# Designing a minibinder for an HPt domain

The target is the HPt (histidine-containing phosphotransfer) domain-containing protein of Salinibacter ruber.

Target sequence: MSSSGTESPDSRGRLPSSGHLSSSLKRIKDAPVVHTDALRQQASDLGTDALDAPIVRQLVSSFLESSREAVPAVIEAVENNEWDDAAKAAHRIKGGAGHVGAEALAEAGRAIEHGIEEERFDRVRRVAKVLPKTLSNAESKLRETVGSLPK

Starting binder: MLIELIDEFEEKIDNFNGSDEGKDELDSAYKKLIKALRKEIKASKDEEKKAKYEELSSKLVKMMFEYVDNADVDDEEYEKGFEALKNILAKVRQ

Predicted starting complex, target first:
Amino acid sequence: MSSSGTESPDSRGRLPSSGHLSSSLKRIKDAPVVHTDALRQQASDLGTDALDAPIVRQLVSSFLESSREAVPAVIEAVENNEWDDAAKAAHRIKGGAGHVGAEALAEAGRAIEHGIEEERFDRVRRVAKVLPKTLSNAESKLRETVGSLPK
Amino acid sequence: MLIELIDEFEEKIDNFNGSDEGKDELDSAYKKLIKALRKEIKASKDEEKKAKYEELSSKLVKMMFEYVDNADVDDEEYEKGFEALKNILAKVRQ
């Protein structure tokens, strides 16, 4: 569909919203996969400047464990139109990702939570589709940054 | 010095009411304790003590993340987390 910019103006006096959907996904794609300075600040708050310190690796491991549960939970809840459950899981993703500087994933969690609040469920569904890749990208970058994770 | 920081952290646990302010106070006490543990690890020549404190520090990080930093944790999850934290703190006192 050639709907970019060619959709008729909304008769309610607002610009067409197709760029609005693109803006949400664009913010996720443009956000850092991992903001390393934010992670370094978290490490400093824990008393270390070494990103490969055991406590930093534990923080990252805890985040990844939580997100591996929460991402499928969002996807399943969204598929079943269980919006309260989806918002709870998205909120968990946003909070955990923020603690490790996984800003693209945090933005995705925020977009889902905000989209549910605004009842923009098609936007929520589209963002949920990118969650697995967004998490995979964050995991790869975090493992590169902090090294081996505790088992 | 560690005992005072452990006492402060337990006080914040006991007074916790679920508010954002309470979370911030708990987080601050936790970070002070972790920094003190790391200082003890760096200063100690006792390899068994260093390994113990490193393990307990990692457990504290894990429990804080799972039970305190998670914004959708309900009252029952907080109680489980606080019990786990107090068990870790008892081992640090030893």

Every structure and binding outcome here comes from computation rather than experiment.

## Helices 2 and 3 of the binder

Trial 1. Carrying I34M and S58L, the binder is predicted to attach more firmly than the starting design. In helix 2, M34 keeps isoleucine's contact with target L46. In helix 3, serine lay against target Q58, whereas leucine reaches target P54 and I55. Covering this nonpolar patch may help, but neither mutation is tested alone. The pair becomes the baseline.

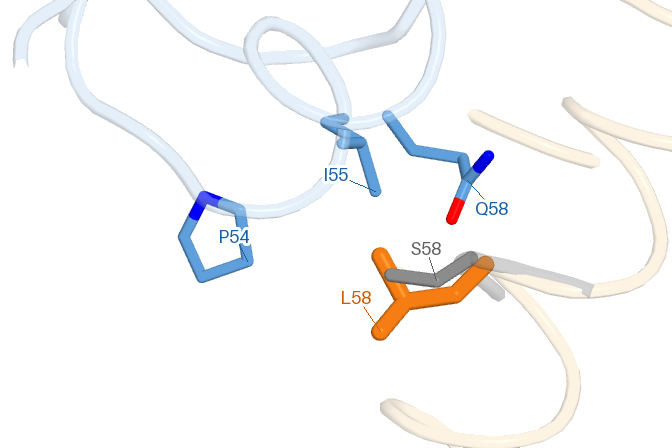
S58L beside target P54, I55 and Q58, with the old side chain gray, the new one orange and target residues blue. Throughout, dashed lines are the polar contacts of just the one model drawn; some don't hold up in repeat predictions, and the text doesn't count them.

Trial 2. D69V with D75P produces essentially unaltered predicted binding. Valine rests against target H99 as aspartate did, suggesting that this helix 3 contact needs no negative charge. Position 75, in helix 4, has no lasting target contact either way. The baseline stays.

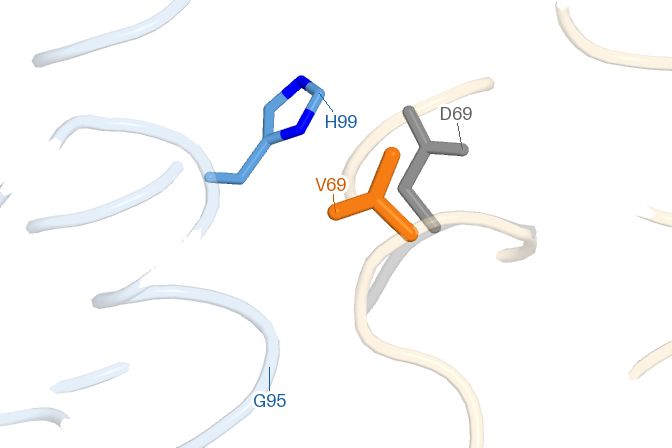
D69V with target G95 and H99.

Trial 3. With S57Y and K62D, both in helix 3, predicted binding is far looser than the baseline's. Serine only grazed target I55; tyrosine hydrogen-bonds to target Q42 and meets L46. Aspartate gives up lysine's contact with target Q58. The binder also shifts, separating its Y30 from target L46 and breaking its K31 salt bridge to target D45. New contacts apparently cannot repay that disruption, and both mutations are dropped.

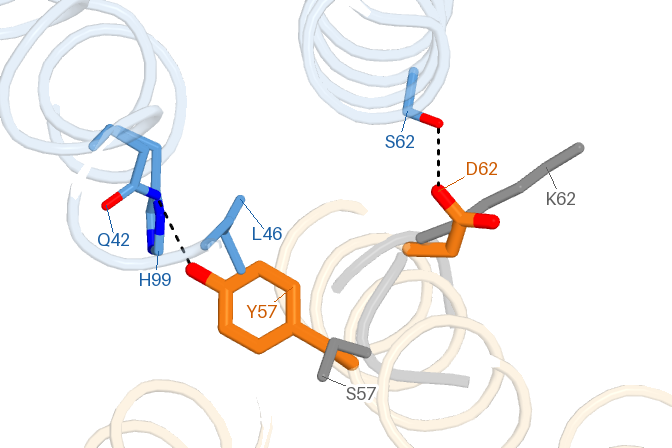
S57Y and K62D with target Q42, L46, S62 and H99, the old binder overlaid on the new pose.

Trial 4. A binder with R38Y, K62I, E66D and D69N is expected to bind far more weakly, and is discarded. Y38, in helix 2, adds target T48 to arginine's contact with G47, and I62 still meets target Q58. Shortening binder E66 removes a close approach to the like-charged target E65. N69 trades target H99 for a hydrogen bond to target S66, while binder N70 loses target R92. Those losses may matter, but the contacts do not clearly explain so large a drop.

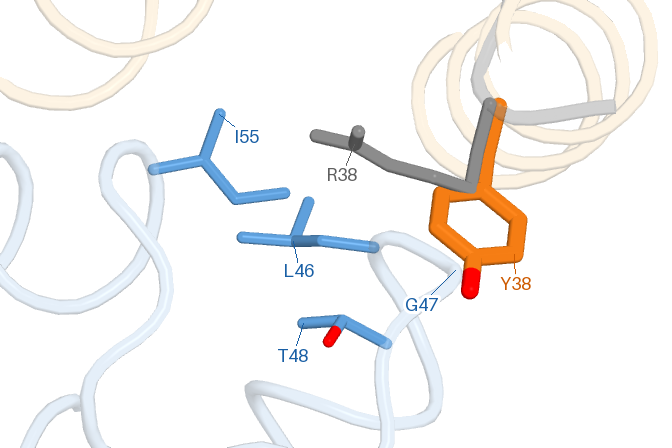
R38Y with target L46, G47, T48 and I55.

Trial 5. Carrying K31Y and F65I, the binder should attach far less firmly, by prediction. Tyrosine in helix 2 hydrogen-bonds to target Q42 and lies against D45 and L46, but cannot replace lysine's salt bridge to D45. In helix 3, phenylalanine spanned target L59, S62, F63, G96 and H99; isoleucine misses F63 and G96. The smaller side chain plausibly underfills this site, although the lost charge could contribute. Neither mutation is kept.

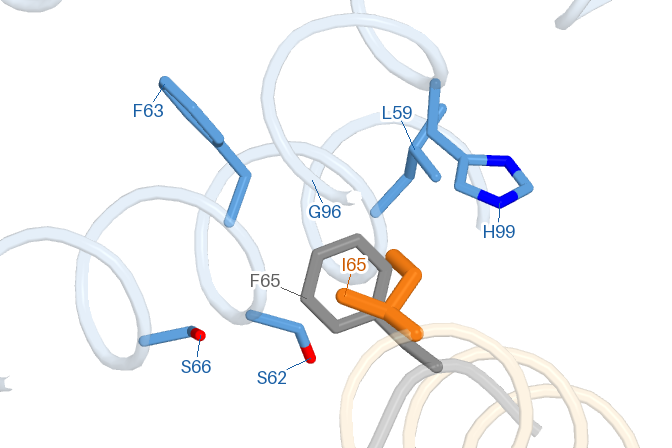
F65I with target L59, S62, F63, S66, G96 and H99.

Trial 6. R38Q alone produces tighter predicted binding. Glutamine keeps arginine's contact with target G47 and adds I55, while binder K35 also settles against that glycine. A shorter, neutral side chain seems to fit better between the target's loop and the nonpolar I55. This design becomes the baseline.

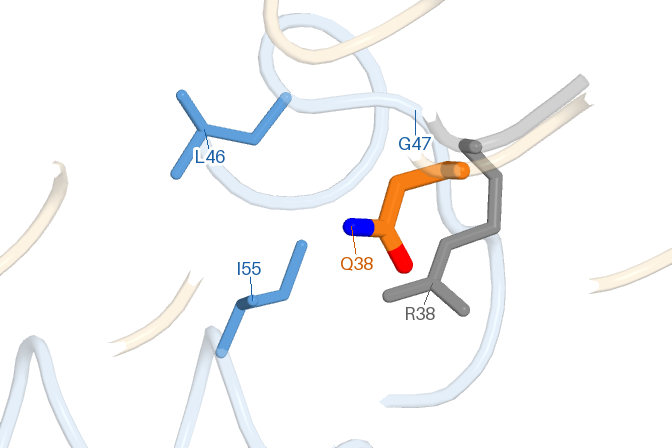
R38Q with target L46, G47 and I55.

Trial 7. With M34I, L58D, A84G and L85F, the prediction is looser binding. I34 touches target L46 and I55, as methionine now does. D58 keeps target Q58 but loses P54 and I55, a nonpolar surface that offers a carboxylate little. Positions 84 and 85 have no stable target contact, though glycine could weaken their helix 4. Binder Y30 also leaves target L46. The cause cannot be isolated, and the baseline stands.

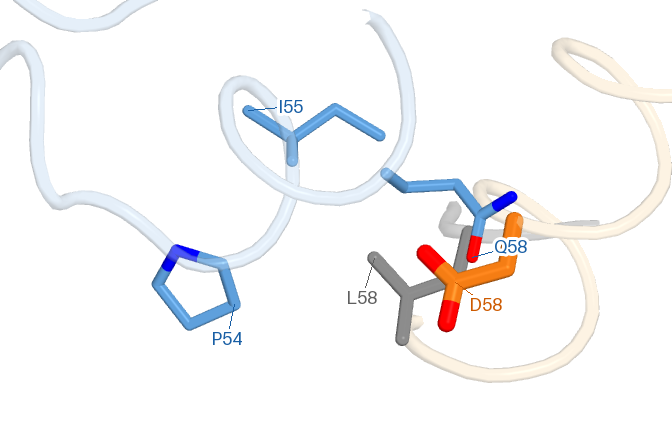
L58D with target P54, I55 and Q58.

Trial 8. The binder with K31R and F65V is computed to bind more weakly and is set aside. Arginine keeps the positive charge, yet exchanges the salt bridge to target D45 for a hydrogen bond to Q42 and contact with L46. Of phenylalanine's current partners, target L59, S62, F63 and G96, valine retains only S62. As in trial 5, the ring and the bridge disappear together.

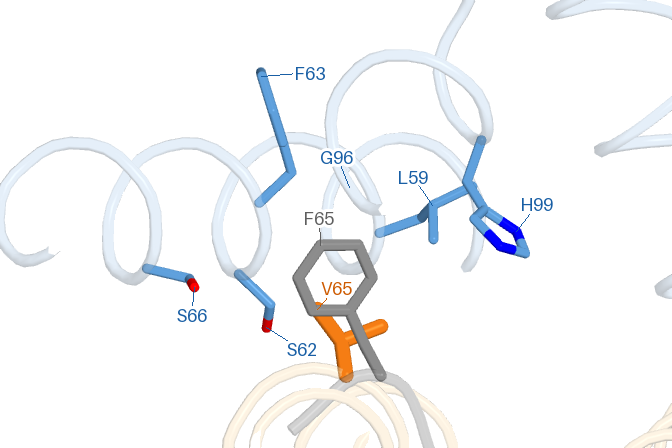
F65V with target L59, S62, F63, S66, G96 and H99.

## The end of helix 3 and its loop

Trial 9. Carrying K31I, N70G, A71V and D72S, the binder is expected to attach about as firmly as the baseline, which stays. I31 touches target D45 without a salt bridge. G70 loses target R92, but V71 in the loop takes up that contact and adds a backbone hydrogen bond. S72 only brushes target H91, where aspartate rested. The bridge thus looks dispensable, unless the new contacts compensate, which points toward F65 as the larger loss in trials 5 and 8.

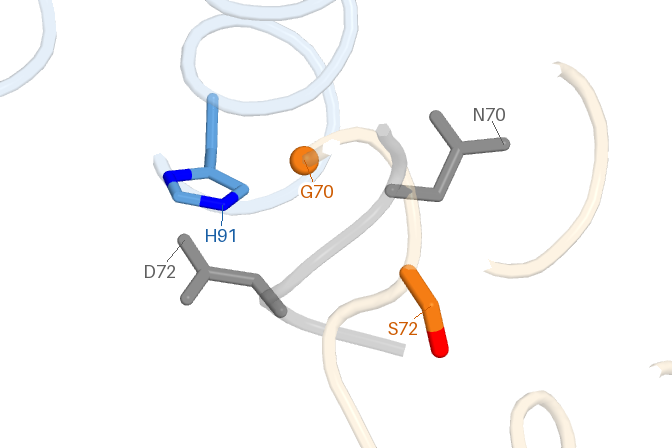
N70G and D72S with target H91, the old binder overlaid on the new pose.

Trial 10. Together, K32R, L56N, D69I and N70Q produce tighter predicted binding. Positions 32 and 56, in helices 2 and 3, make no persistent target contact before or after. I69 takes over aspartate's contact with target H99. Q70, longer than asparagine, keeps target R92 and gains a hydrogen bond to target S66. That bond is a plausible source of the gain, though it is not isolated. All four mutations enter the baseline.

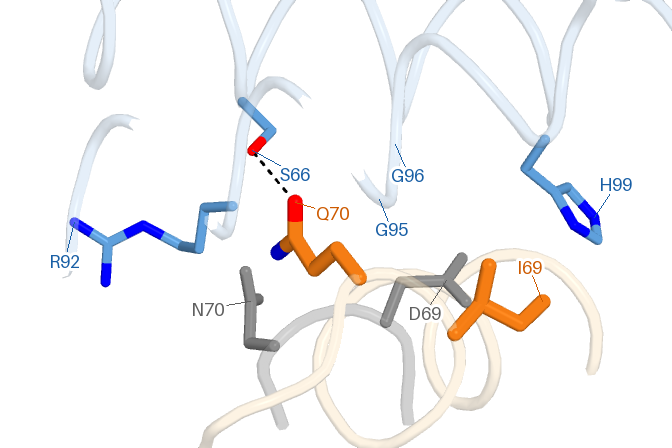
N70Q and D69I with target S66, R92, G95, G96 and H99.

Trial 11. With K35H, K62H, F65Y and Q70E, binding is modelled as looser, so none is carried forward. H35, in helix 2, stays by target G47 and hydrogen-bonds to the backbone of S44 and D45. H62 keeps target Q58 and adds a hydrogen bond to S62. Y65 and E70 preserve their predecessors' contacts. The contacts leave the decline unexplained, though burying tyrosine's hydroxyl could be costly.

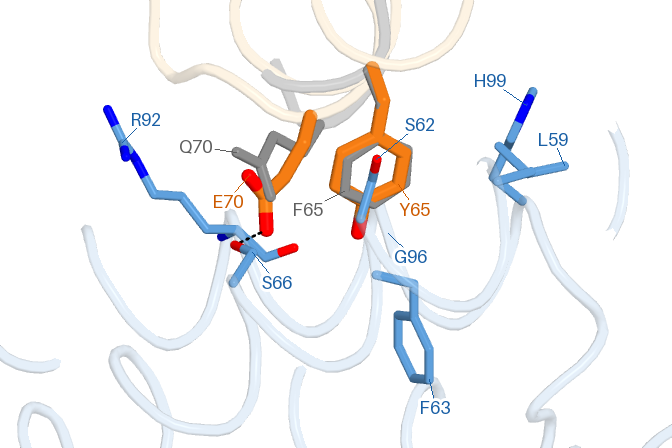
F65Y and Q70E with target L59, S62, F63, S66, R92, G96 and H99.

Trial 12. The D72T binder is predicted to bind about as strongly as the baseline, and does not replace it. Aspartate lay against target H91, whereas threonine merely skims H91 and R92. Binder E77 gains a salt bridge to target R92. The loop contact appears either minor or easily offset.

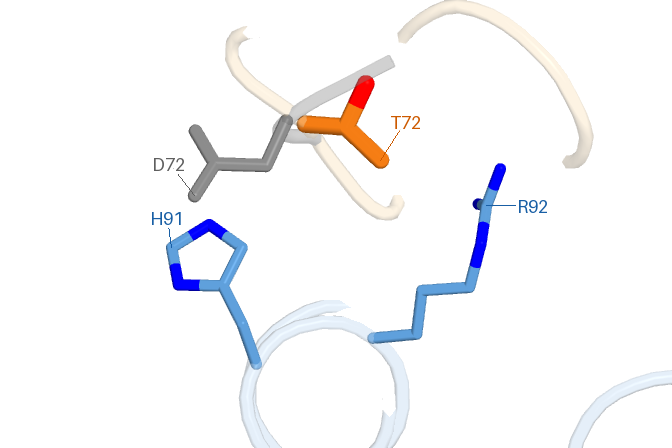
D72T with target H91 and R92.

## Along the helical face

Trial 13. Carrying L58M and D72P, the binder attaches with about equal predicted firmness. Methionine, another flexible nonpolar side chain, covers target P54, I55 and Q58 as leucine does, and proline preserves the loop's contact with target H91. The baseline is unchanged.

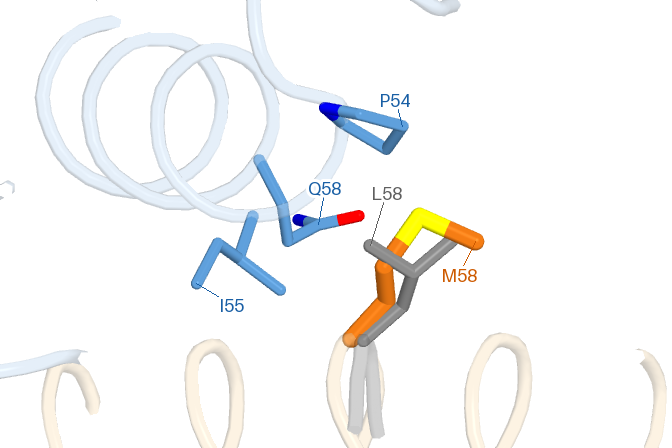
L58M with target P54, I55 and Q58.

Trial 14. K31P, M34I, K35A and K42Y, all in helix 2, produce weaker predicted binding and are dropped. P31 touches target D45 without the salt bridge, and proline may distort the helix. I34 keeps target L46 and I55. A35 scarcely reaches target D45 and G47, which lysine covered, and Y42 loses a faint contact with G47. Binder Q38 also leaves target G47 and I55, suggesting that this stretch of helix sits less snugly.

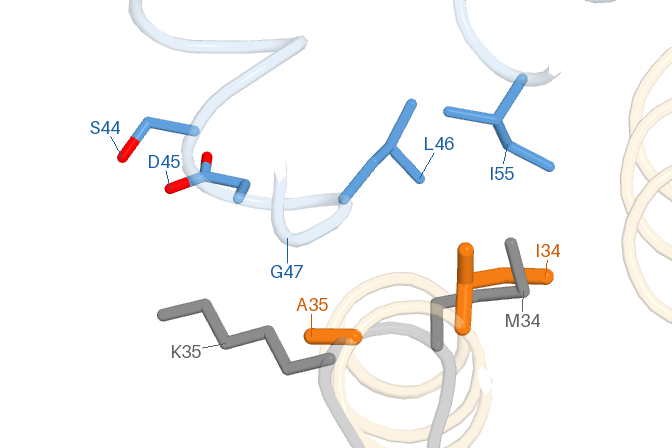
K35A and M34I with target S44, D45, L46, G47 and I55.

Trial 15. With I69V, predicted binding is about the same as the baseline's. Valine still meets target H99, and binder E77 again forms a salt bridge to target R92. As in trial 2, the exact side chain here seems unimportant. I69 stays.

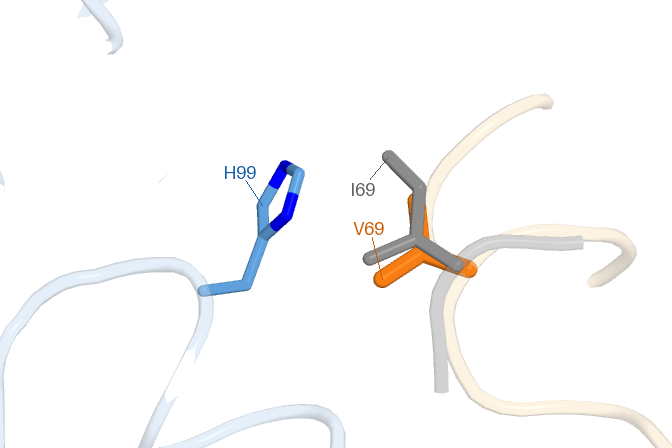
I69V with target H99.

Trial 16. The L58N binder is expected to bind about as strongly as the baseline. Asparagine keeps target P54 and Q58 but loses I55. A neutral polar residue is therefore tolerated, which cautions against crediting trial 1 to leucine's nonpolar character alone. L58 is retained.

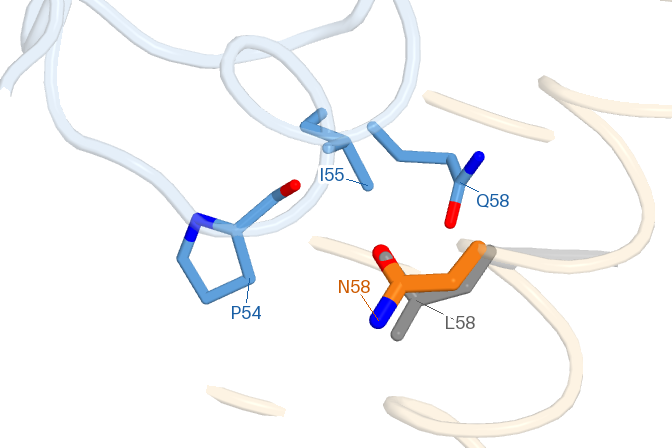
L58N with target P54, I55 and Q58.

Trial 17. Carrying L58P, the binder again attaches with about equal predicted firmness. Proline keeps target I55 and Q58 and loses P54. It usually strains a helix, and the contacts do not explain why no penalty appears. The baseline stands.

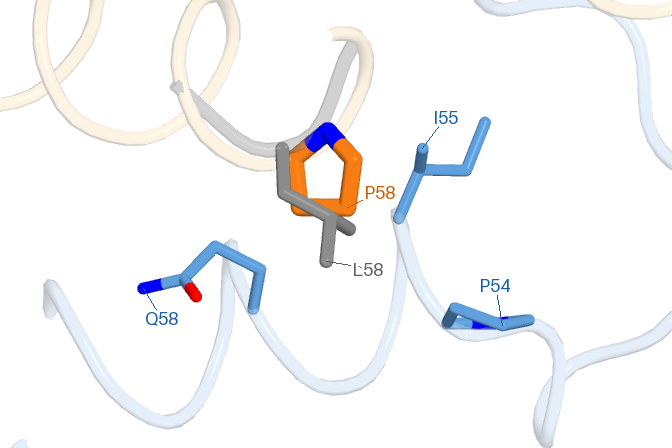
L58P with target P54, I55 and Q58.

## What the target asks of a binder

The best design is that of trial 10, carrying K32R, I34M, R38Q, L56N, S58L, D69I and N70Q. It is predicted to bind far better than the start, with a confidently modelled interface.

Final binder: MLIELIDEFEEKIDNFNGSDEGKDELDSAYKRLMKALQKEIKASKDEEKKAKYEENSLKLVKMMFEYVIQADVDDEEYEKGFEALKNILAKVRQ

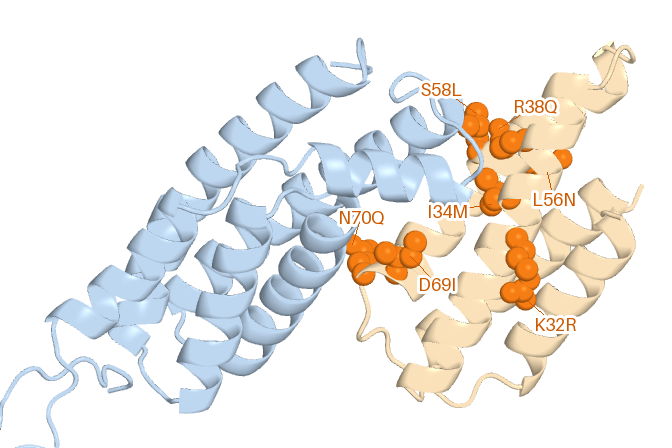
The final complex, with the target pale blue, the binder pale orange and side chains that differ from the start as orange spheres.

In binder helix 3, the predictions favor phenylalanine at 65, against target L59, S62, F63 and G96, with nonpolar V61 beside target I55, Q58 and L59. Glutamine at 70 reaches both target S66 and R92. Position 58 accepts several uncharged residues, 69 takes isoleucine or valine against target H99, and loop position 72 is permissive.

In helix 2, they favor Y30 and M34 against target L46, and glutamine at 38 between target G47 and I55, the only gain traced to a single mutation. K31 and K35 lie along target D45, although the K31 salt bridge appears replaceable.

The predictions argue against replacing F65, placing aspartate at 58 or 62, adding a bulky ring at 38 or 57, or putting proline at 31, though each was tried only alongside other mutations. Extra hydrogen bonds do not ensure better predicted binding, particularly when existing packing is lost.